Scientist: This site mixes hydrophobic and aromatic side chains with acids, amides and loop backbone. How does a binder cover the greasy parts without burying polar groups unpaired?

Colleague: That is the problem posed by this NF045616 family extracytoplasmic (lipo)protein from Acinetobacter, or possibly one domain of it. All structures and binding outcomes here are computed, not measured.

Scientist: The target sequence is: MKIYFLTILSSFFVLSIGCAQPINHELKIGIKNSDHLCLFTENSKTYLDETNSFLVFISEIQVQGGYIHIYSREYKNRKFPINEKDCIPIPLSAIKFNTPYSINLETNKNFTTDICVNNTENKIKVEYLVAGKLNCS

The starting nanobody is: EVQLVESGGGLVQAGGSLGLSCSASGLTSSILYVGWYRQAPGKQREFVARIYIGDITRYADTVKGRFTISRDNAKNTVYLQMNSLKPEDTAVYYCSSGGGPYIEYWGQGTLVTVSS

This is the structural model for those sequences.
Amino acid sequence: MKIYFLTILSSFFVLSIGCAQPINHELKIGIKNSDHLCLFTENSKTYLDETNSFLVFISEIQVQGGYIHIYSREYKNRKFPINEKDCIPIPLSAIKFNTPYSINLETNKNFTTDICVNNTENKIKVEYLVAGKLNCS
Amino acid sequence: EVQLVESGGGLVQAGGSLGLSCSASGLTSSILYVGWYRQAPGKQREFVARIYIGDITRYADTVKGRFTISRDNAKNTVYLQMNSLKPEDTAVYYCSSGGGPYIEYWGQGTLVTVSS
């Protein structure tokens, strides 16, 4: 009786938690005027949710996979940055070179990417990090 | 992976208050945000409130000023304090978390009923 009860409870608990599912979409990062990151979605199915706004937030990725908040801003009455020409500019002065960041733009969907920004030979370049990578190249 | 368990639902009179909790376990260091959503019978699930890393918060316009989301990182728990409750706040309330690219987790839900 105890064994059957534990089995039933374990099965219900697993089902009630649900399966993990992909909800994050790729965020695109360009460089604008050699002094800004340029954030855009390339996703035309994006809409504002019940907040009537969207949020940009940036976190520094820690060696053990935790995060430190660096920057956030909520935008209202701003054209949503679907195309690169409409991107959200983030000054490069807000971040450190050769440091890993999680960059997020959130609305009805969450758009995210993990990046490092490198400045080698006066050329600024964005390195996209694969899932789970905690360090810059 | 992350597991989320909601608690604190129940029956409350209109104008009253109720506090909900969402306990997280598992790989909780990977959580960037935790949110509350609700679904009333016959309606689509809707956003209520979200708290992000760095304690940044967002609220649906329908709950601003009445609901407060907060976090206790030591307990891996997020709270939703609901004040000035109305019958239209009646719903199953769900906790959801997102962290890292590509994965969101959901709790099982807790029922809140607001009677007149």

Numbering runs sequentially along each chain, without an antibody scheme. Where do they meet?

Colleague: The binder's CDR2 loop lies against target Leu55, Phe57 and Tyr67, with binder Arg50 pairing with target Glu106. CDR3 reaches target Ile23, Asn24 and Thr112. Each trial makes binder substitutions in the parent sequence, the best design so far.

Scientist: Will the target be bound less tightly after S30G, V34M, G100Y and Y102R?

Colleague: No, far more tightly, the predictions say, and this becomes the parent sequence. In CDR3, Gly100 offers only a backbone hydrogen bond to target Asn24. Tyr100 packs against target Ile61, Tyr67, Asp114 and Leu134 and hydrogen-bonds to the backbone around Gly132. Arg102 engages target Thr112, whereas the old tyrosine makes only glancing contacts. CDR1's Gly30 and Met34 touch little or nothing. The CDR3 pair plausibly drives the gain, but neither is isolated.

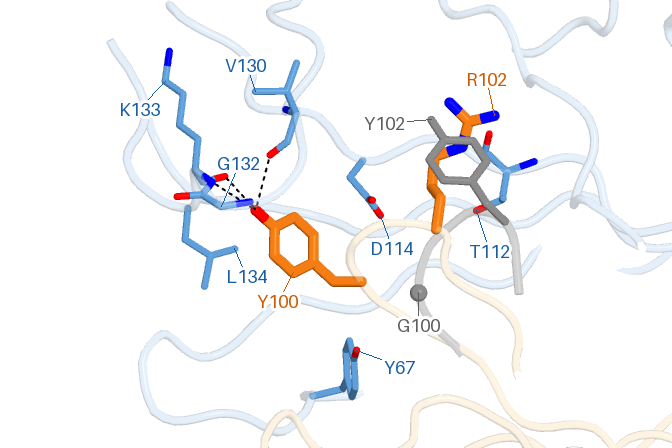
G100Y and Y102R near target Tyr67, Thr112 and Leu134, with old side chains gray, new ones orange and target residues blue. Throughout, dashed lines are the polar contacts of just the one model drawn; the description keeps to bonds found in a majority of the models.

Scientist: What is the expected binding outcome of Y33I, Y52R, I56V and P101A?

Colleague: Probably much diminished binding, so we keep the parent sequence. Ile33 cannot make the tyrosine's hydrogen bond to target Asn24, and CDR2's shorter Val56 loses target Leu55, Phe57 and His69. Arg52 gains a salt bridge to target Glu106 and Ala101 gains backbone bonds, but the pose shifts and binder Tyr100 leaves target Leu134. The lost fit may outweigh the new polar contacts.

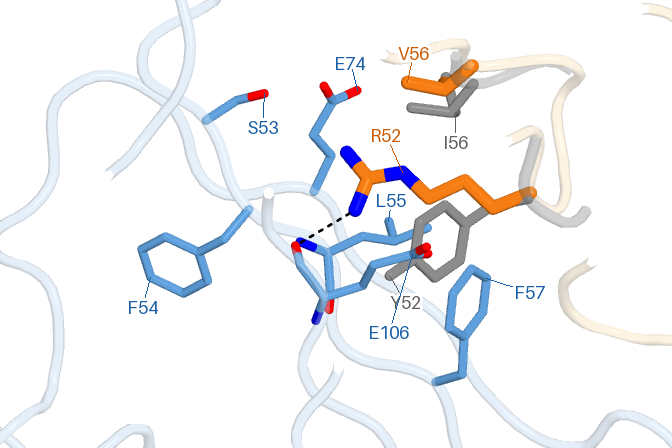
Y52R and I56V near target Leu55, Phe57 and Glu106, with the old binder overlaid on the new pose.

Scientist: Does G99I, in CDR3, reduce the binder's affinity?

Colleague: No, it raises the predicted affinity, and Ile99 is carried forward. Both residues merely graze target Tyr67, so local contacts don't explain it. Replacing a flexible glycine may steady the loop. Elsewhere some contacts come and go, with binder Tyr37 gaining a hydrogen bond to target Asn108's backbone.

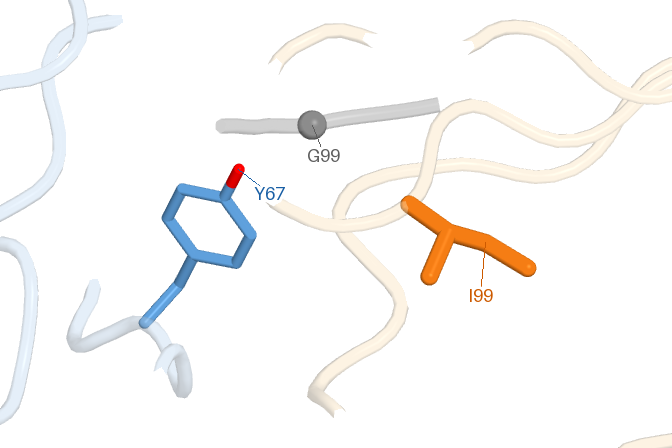
G99I beside target Tyr67.

Scientist: Would the I53Q variant outcompete the parent sequence?

Colleague: No, it is predicted to lose badly, and is dropped. CDR2's Ile53 nestles against target Phe57, Tyr67, Ile68 and His69, while glutamine keeps only Tyr67. A polar amide seems poorly suited to this largely hydrophobic patch.

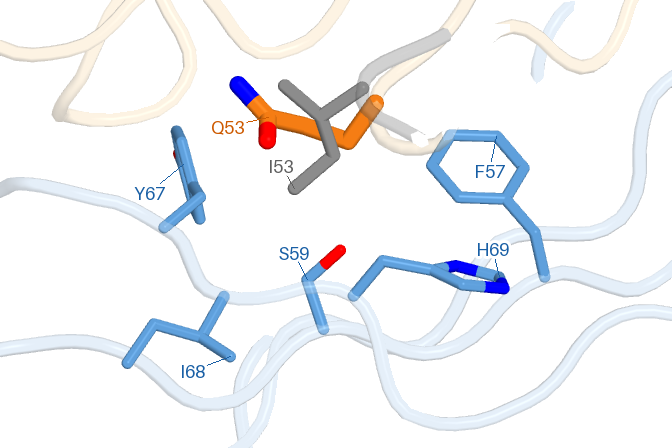
I53Q among target Phe57, Tyr67, Ile68 and His69.

Scientist: Will the target be bound less tightly after G30S, I99G, Y100G and R102Y?

Colleague: Yes, far less tightly in the model, so the parent sequence stands. These reversions remove Tyr100's packing, Gly30's backbone bond to target Gly65, and the salt bridge Arg102 now makes with target Asp114. Only Met34 remains of the earlier changes, and it appears insufficient alone.

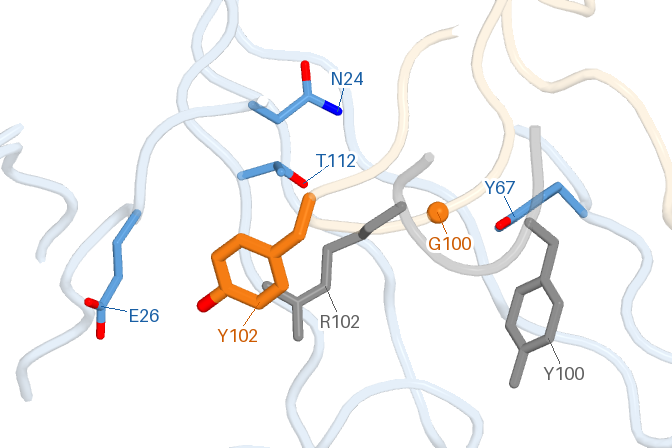
R102Y and Y100G near target Asn24, Tyr67 and Thr112, with the old binder overlaid on the new pose.

Scientist: What is the expected outcome of G30S, Y100G and R102Y, keeping Ile99?

Colleague: Probably much weaker binding, and the variant is set aside. The binder docks differently. Gly100 only brushes target Tyr67, and Tyr102 rests on target Thr112 and Asp114 with no charge to offer. Ile99 apparently cannot make up for the combined loss.

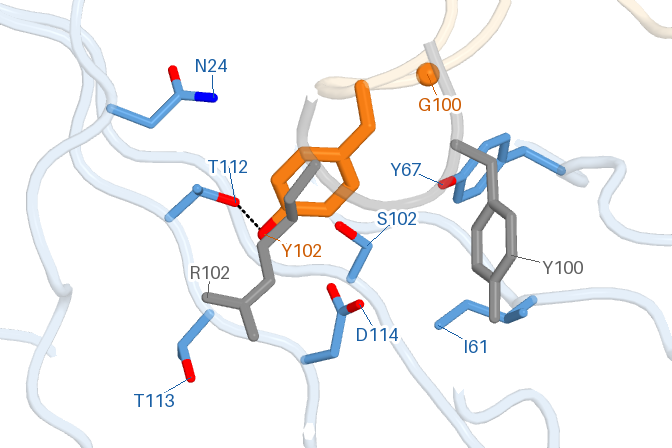
R102Y and Y100G near target Ile61, Tyr67, Thr112 and Asp114.

Scientist: Does R58Q, in CDR2, reduce affinity?

Colleague: Yes, it sharply reduces predicted affinity, so Arg58 stays. Arginine hydrogen-bonds to target Thr51 and the backbone of Ser53 and Thr107. Glutamine still bonds to Thr51 and Ser53 but loses Thr107, and the pose shifts, costing binder Arg50 its packing on target Glu106. A larger side chain may be needed to span this surface.

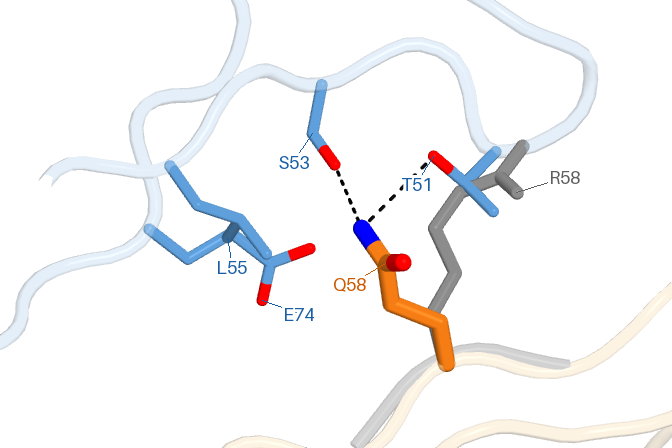
R58Q near target Thr51 and Ser53, with the old binder overlaid on the new pose.

Scientist: Would a variant with Y52Q, R58S and Y100I outcompete the parent sequence?

Colleague: No, plausibly it would lose by a wide margin, and it is discarded. The model cannot place it reliably, so its contacts are unknown. It gives up Tyr52's ring over target Leu55 and Phe57, Arg58's hydrogen bonds and Tyr100's fit against target Leu134. Disturbing both CDR2 and CDR3 may leave too little to hold it.

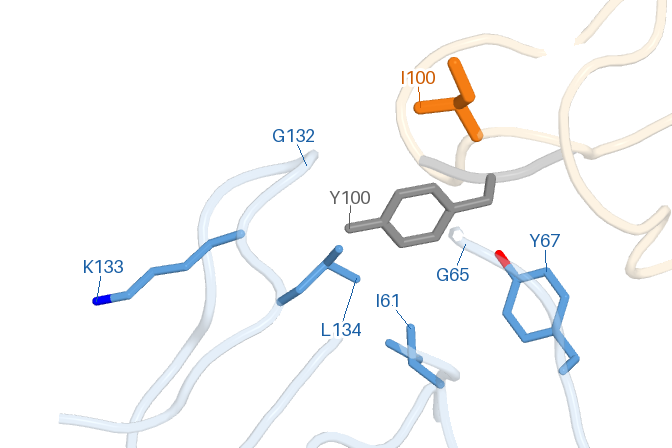
Y100I near target Ile61, Tyr67 and Leu134, with the variant overlaid on the earlier pose.

Scientist: Will the target be bound less tightly after I99S, R102Y and E104D, all in CDR3?

Colleague: Yes, far less tightly by prediction, and none is kept. No trustworthy pose emerges. Tyrosine cannot reproduce Arg102's salt bridge with target Asp114, and the previously helpful Ile99 is gone. Glu104's bond to target Gln21 uses backbone, so the effect of shortening its side chain is unclear.

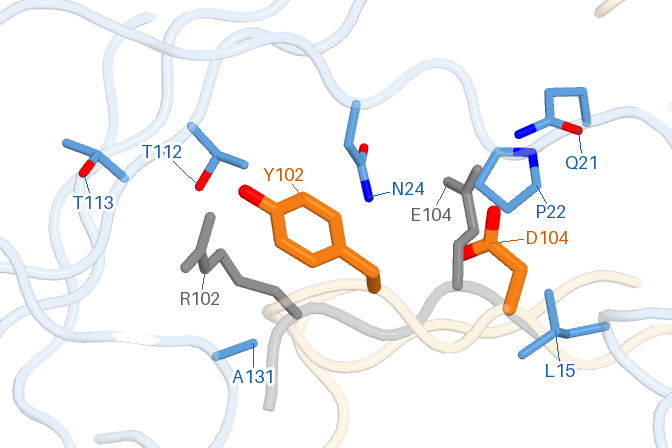
R102Y and E104D near target Gln21, Thr112 and Thr113.

Scientist: What is the expected binding outcome of I53V?

Colleague: Probably unchanged binding, so the parent sequence retains isoleucine. Valine loses target Ile68 and His69 but holds Phe57 and Tyr67. Given the glutamine result, branched hydrocarbon against that aromatic pair seems to be what matters.

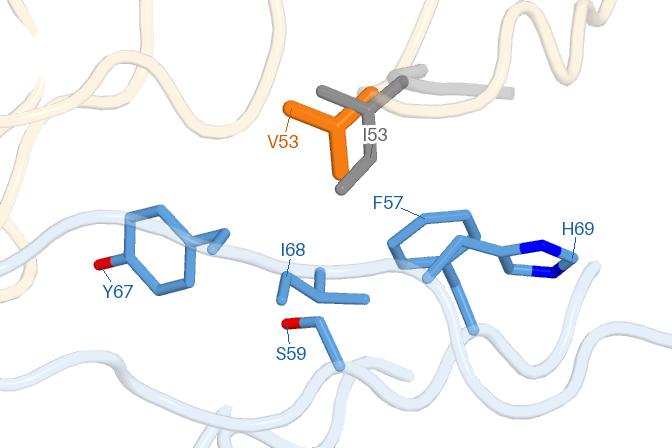
I53V among target Phe57, Tyr67, Ile68 and His69.

Scientist: Does Y52K, in CDR2, reduce affinity?

Colleague: Yes, the computed affinity falls steeply, so Tyr52 stays. Lysine touches the same target residues, Leu55, Phe57 and Glu106, and even adds a salt bridge to Glu106. However, binder Ile53 and Ile56 each lose some packing. A charge may be costly beside these hydrophobic groups, especially with binder Arg50 nearby, which would also fit the Arg52 variant.

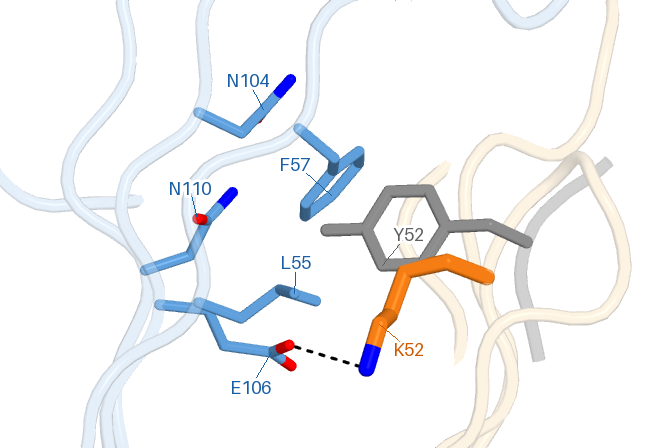
Y52K beside target Leu55, Phe57 and Glu106.

Scientist: Would a variant with R58Y, S96E and G98F outcompete the parent sequence?

Colleague: Yes, plausibly it would, and this predicted gain makes it the new parent sequence. Tyr58 keeps the hydrogen bond to target Ser53's backbone and spreads over Phe54, Leu55, Glu74, Glu106 and Thr107. In CDR3, where neither old residue holds a contact, Phe98 packs against target Asn24 and Glu96 skims Ile23. Broader aromatic coverage is a likely reason, though the credit cannot be divided.

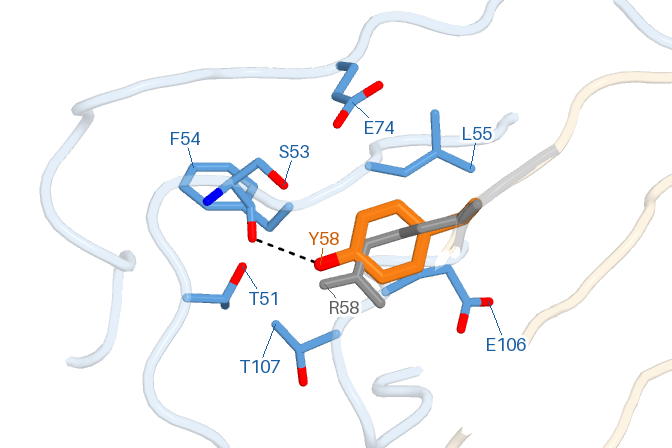
R58Y among target Ser53, Phe54, Leu55, Glu74, Glu106 and Thr107.

Scientist: Will the target be bound less tightly after L32V, I53K and P101I?

Colleague: Yes, much less tightly, as modelled, and we leave these out. The docking is too uncertain to read. In the parent sequence, CDR1's Leu32 and CDR2's Ile53 share target Phe57 and Tyr67, while Pro101 rests on target Ala131 and Gly132. Shortening the leucine and adding a charge could spoil the aromatic patch, and losing proline could loosen CDR3.

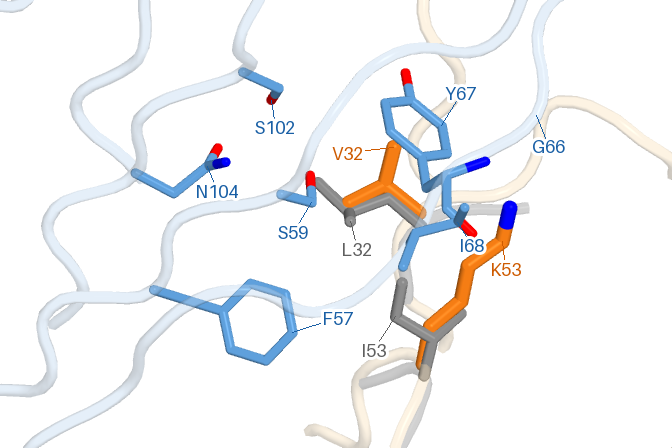
I53K and L32V near target Phe57 and Tyr67, with the variant overlaid on the earlier pose.

Scientist: What is the expected outcome of G30R, Y33G, Y100R and P101N?

Colleague: Probably greatly diminished binding, so the parent sequence is unchanged. There is no dependable pose. Glycine removes Tyr33's hydrogen bonds to target Asn24 and Asn110, while Arg100 would bring charge toward target Ile61 and Leu134. Arg30 might crowd the target's Gly65 loop, and Asn101 lacks proline's rigidity. Any of these could contribute.

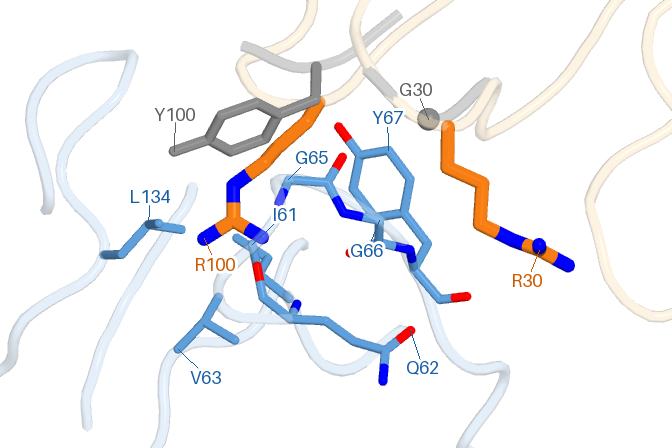
Y100R and G30R near target Ile61, Gly65 and Leu134, with the variant overlaid on the earlier pose.

Scientist: Does Y52S reduce affinity?

Colleague: No, it leaves predicted affinity about as is, and the parent sequence keeps tyrosine. Serine loses target Leu55 but still touches Phe57 and hydrogen-bonds to Glu106. With Tyr58 present, at least, the ring looks dispensable. What serine and tyrosine share, unlike lysine, is an uncharged hydroxyl.

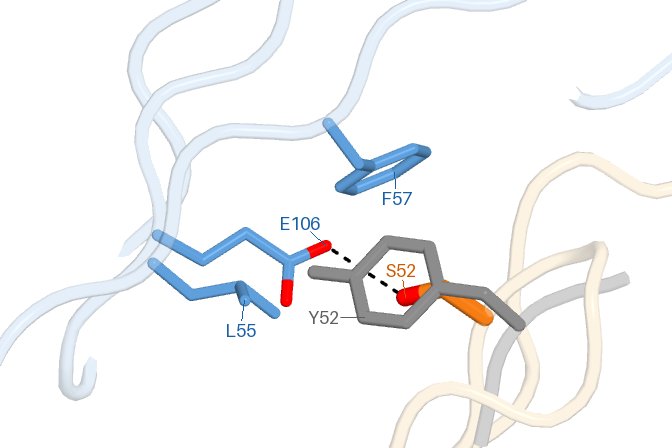
Y52S beside target Leu55, Phe57 and Glu106.

Scientist: Would a variant with G30D, Y58F and Y100N outcompete the parent sequence?

Colleague: No, it is expected to lose heavily, and is not kept. Its position on the target is unresolved. Phe58 lacks the hydroxyl that could bond to target Ser53's backbone, Asn100 lacks a ring to cover target Ile61 and Tyr67, and Asp30 adds charge beside target Gly65. We cannot tell which matters most.

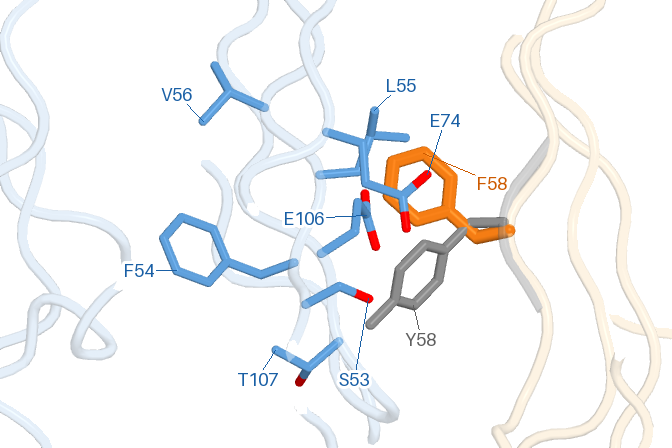
Y58F near target Ser53, Leu55 and Glu106, with the variant overlaid on the earlier pose.

Scientist: Will the target be bound less tightly after G30S, I53V, F98E and R102Y?

Colleague: Yes, far less tightly in the prediction, so the parent sequence holds. Ser30 loses the backbone bond to target Gly65, Glu98 scarcely reaches target Asn24, and Tyr102 contacts target Asp114 without a salt bridge. Binder Tyr33 also loses its hydrogen bonds. Since Val53 alone is tolerated, suspicion falls on the others.

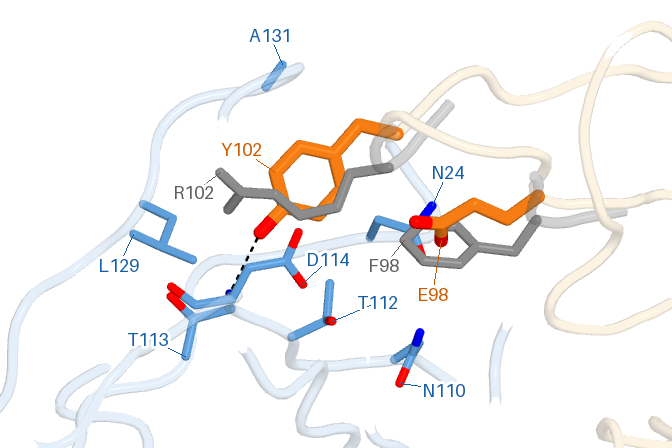
R102Y and F98E near target Asn24, Asn110 and Asp114.

Scientist: What is the expected binding outcome of G30Q, I53W and F98S?

Colleague: Probably much poorer binding, so these are dropped. Gln30 trades the bond to target Gly65 for contact with Gly66, and Ser98 gives up packing on target Asn24. Despite its size, Trp53 only grazes target Phe57, Tyr67 and His69, and binder Leu32 loses Phe57. The indole may be too bulky to settle there.

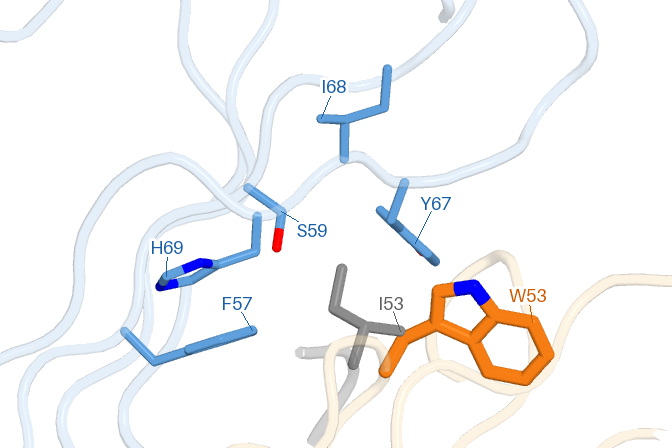
I53W among target Phe57, Tyr67 and His69.

Scientist: Which design comes out best overall?

Colleague: The one combining S30G, V34M, R58Y, S96E, G98F, G99I, G100Y and Y102R. It is predicted to bind far better than the start, with a confidently modelled interface.

Its sequence is: EVQLVESGGGLVQAGGSLGLSCSASGLTSGILYMGWYRQAPGKQREFVARIYIGDITYYADTVKGRFTISRDNAKNTVYLQMNSLKPEDTAVYYCESFIYPRIEYWGQGTLVTVSS

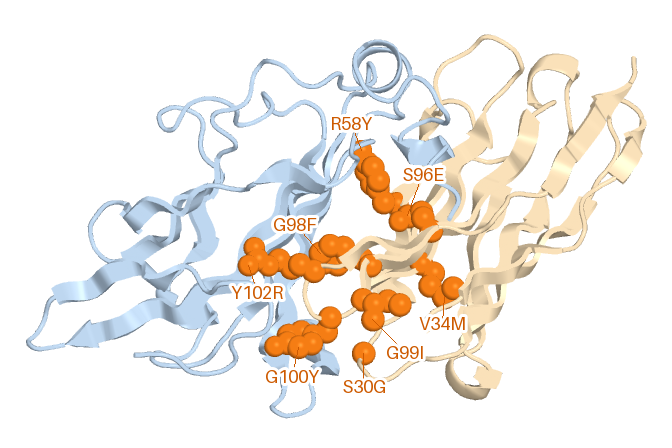
The final complex, with the target pale blue, the binder pale orange and side chains that differ from the start as orange spheres.

Scientist: So what does this target want from a binder?

Colleague: The predictions favor branched hydrocarbon against its Phe57 and Tyr67, supplied by binder Leu32 and by isoleucine or valine at 53, with Ile56 alongside. Near target Glu106, the favored design has Arg50 and a neutral hydroxyl at 52. Position 58 suits a large hydrogen-bonding side chain, with tyrosine covering target Ser53 through Leu55.

In CDR3, they favor Tyr100 between target Ile61, Tyr67 and Leu134, Arg102 pairing with target Asp114, and Phe98 against target Asn24, along with Gly30 and Tyr33 in CDR1. That evidence comes from grouped substitutions, whereas Ile99 helps on its own.

The clearest things to avoid are lysine at 52 and glutamine at 53 or 58. Charge or great bulk at 53, and losing the ring at 100, also look unfavorable, though less certainly. Here a new salt bridge does not guarantee better predicted binding when the surrounding packing suffers.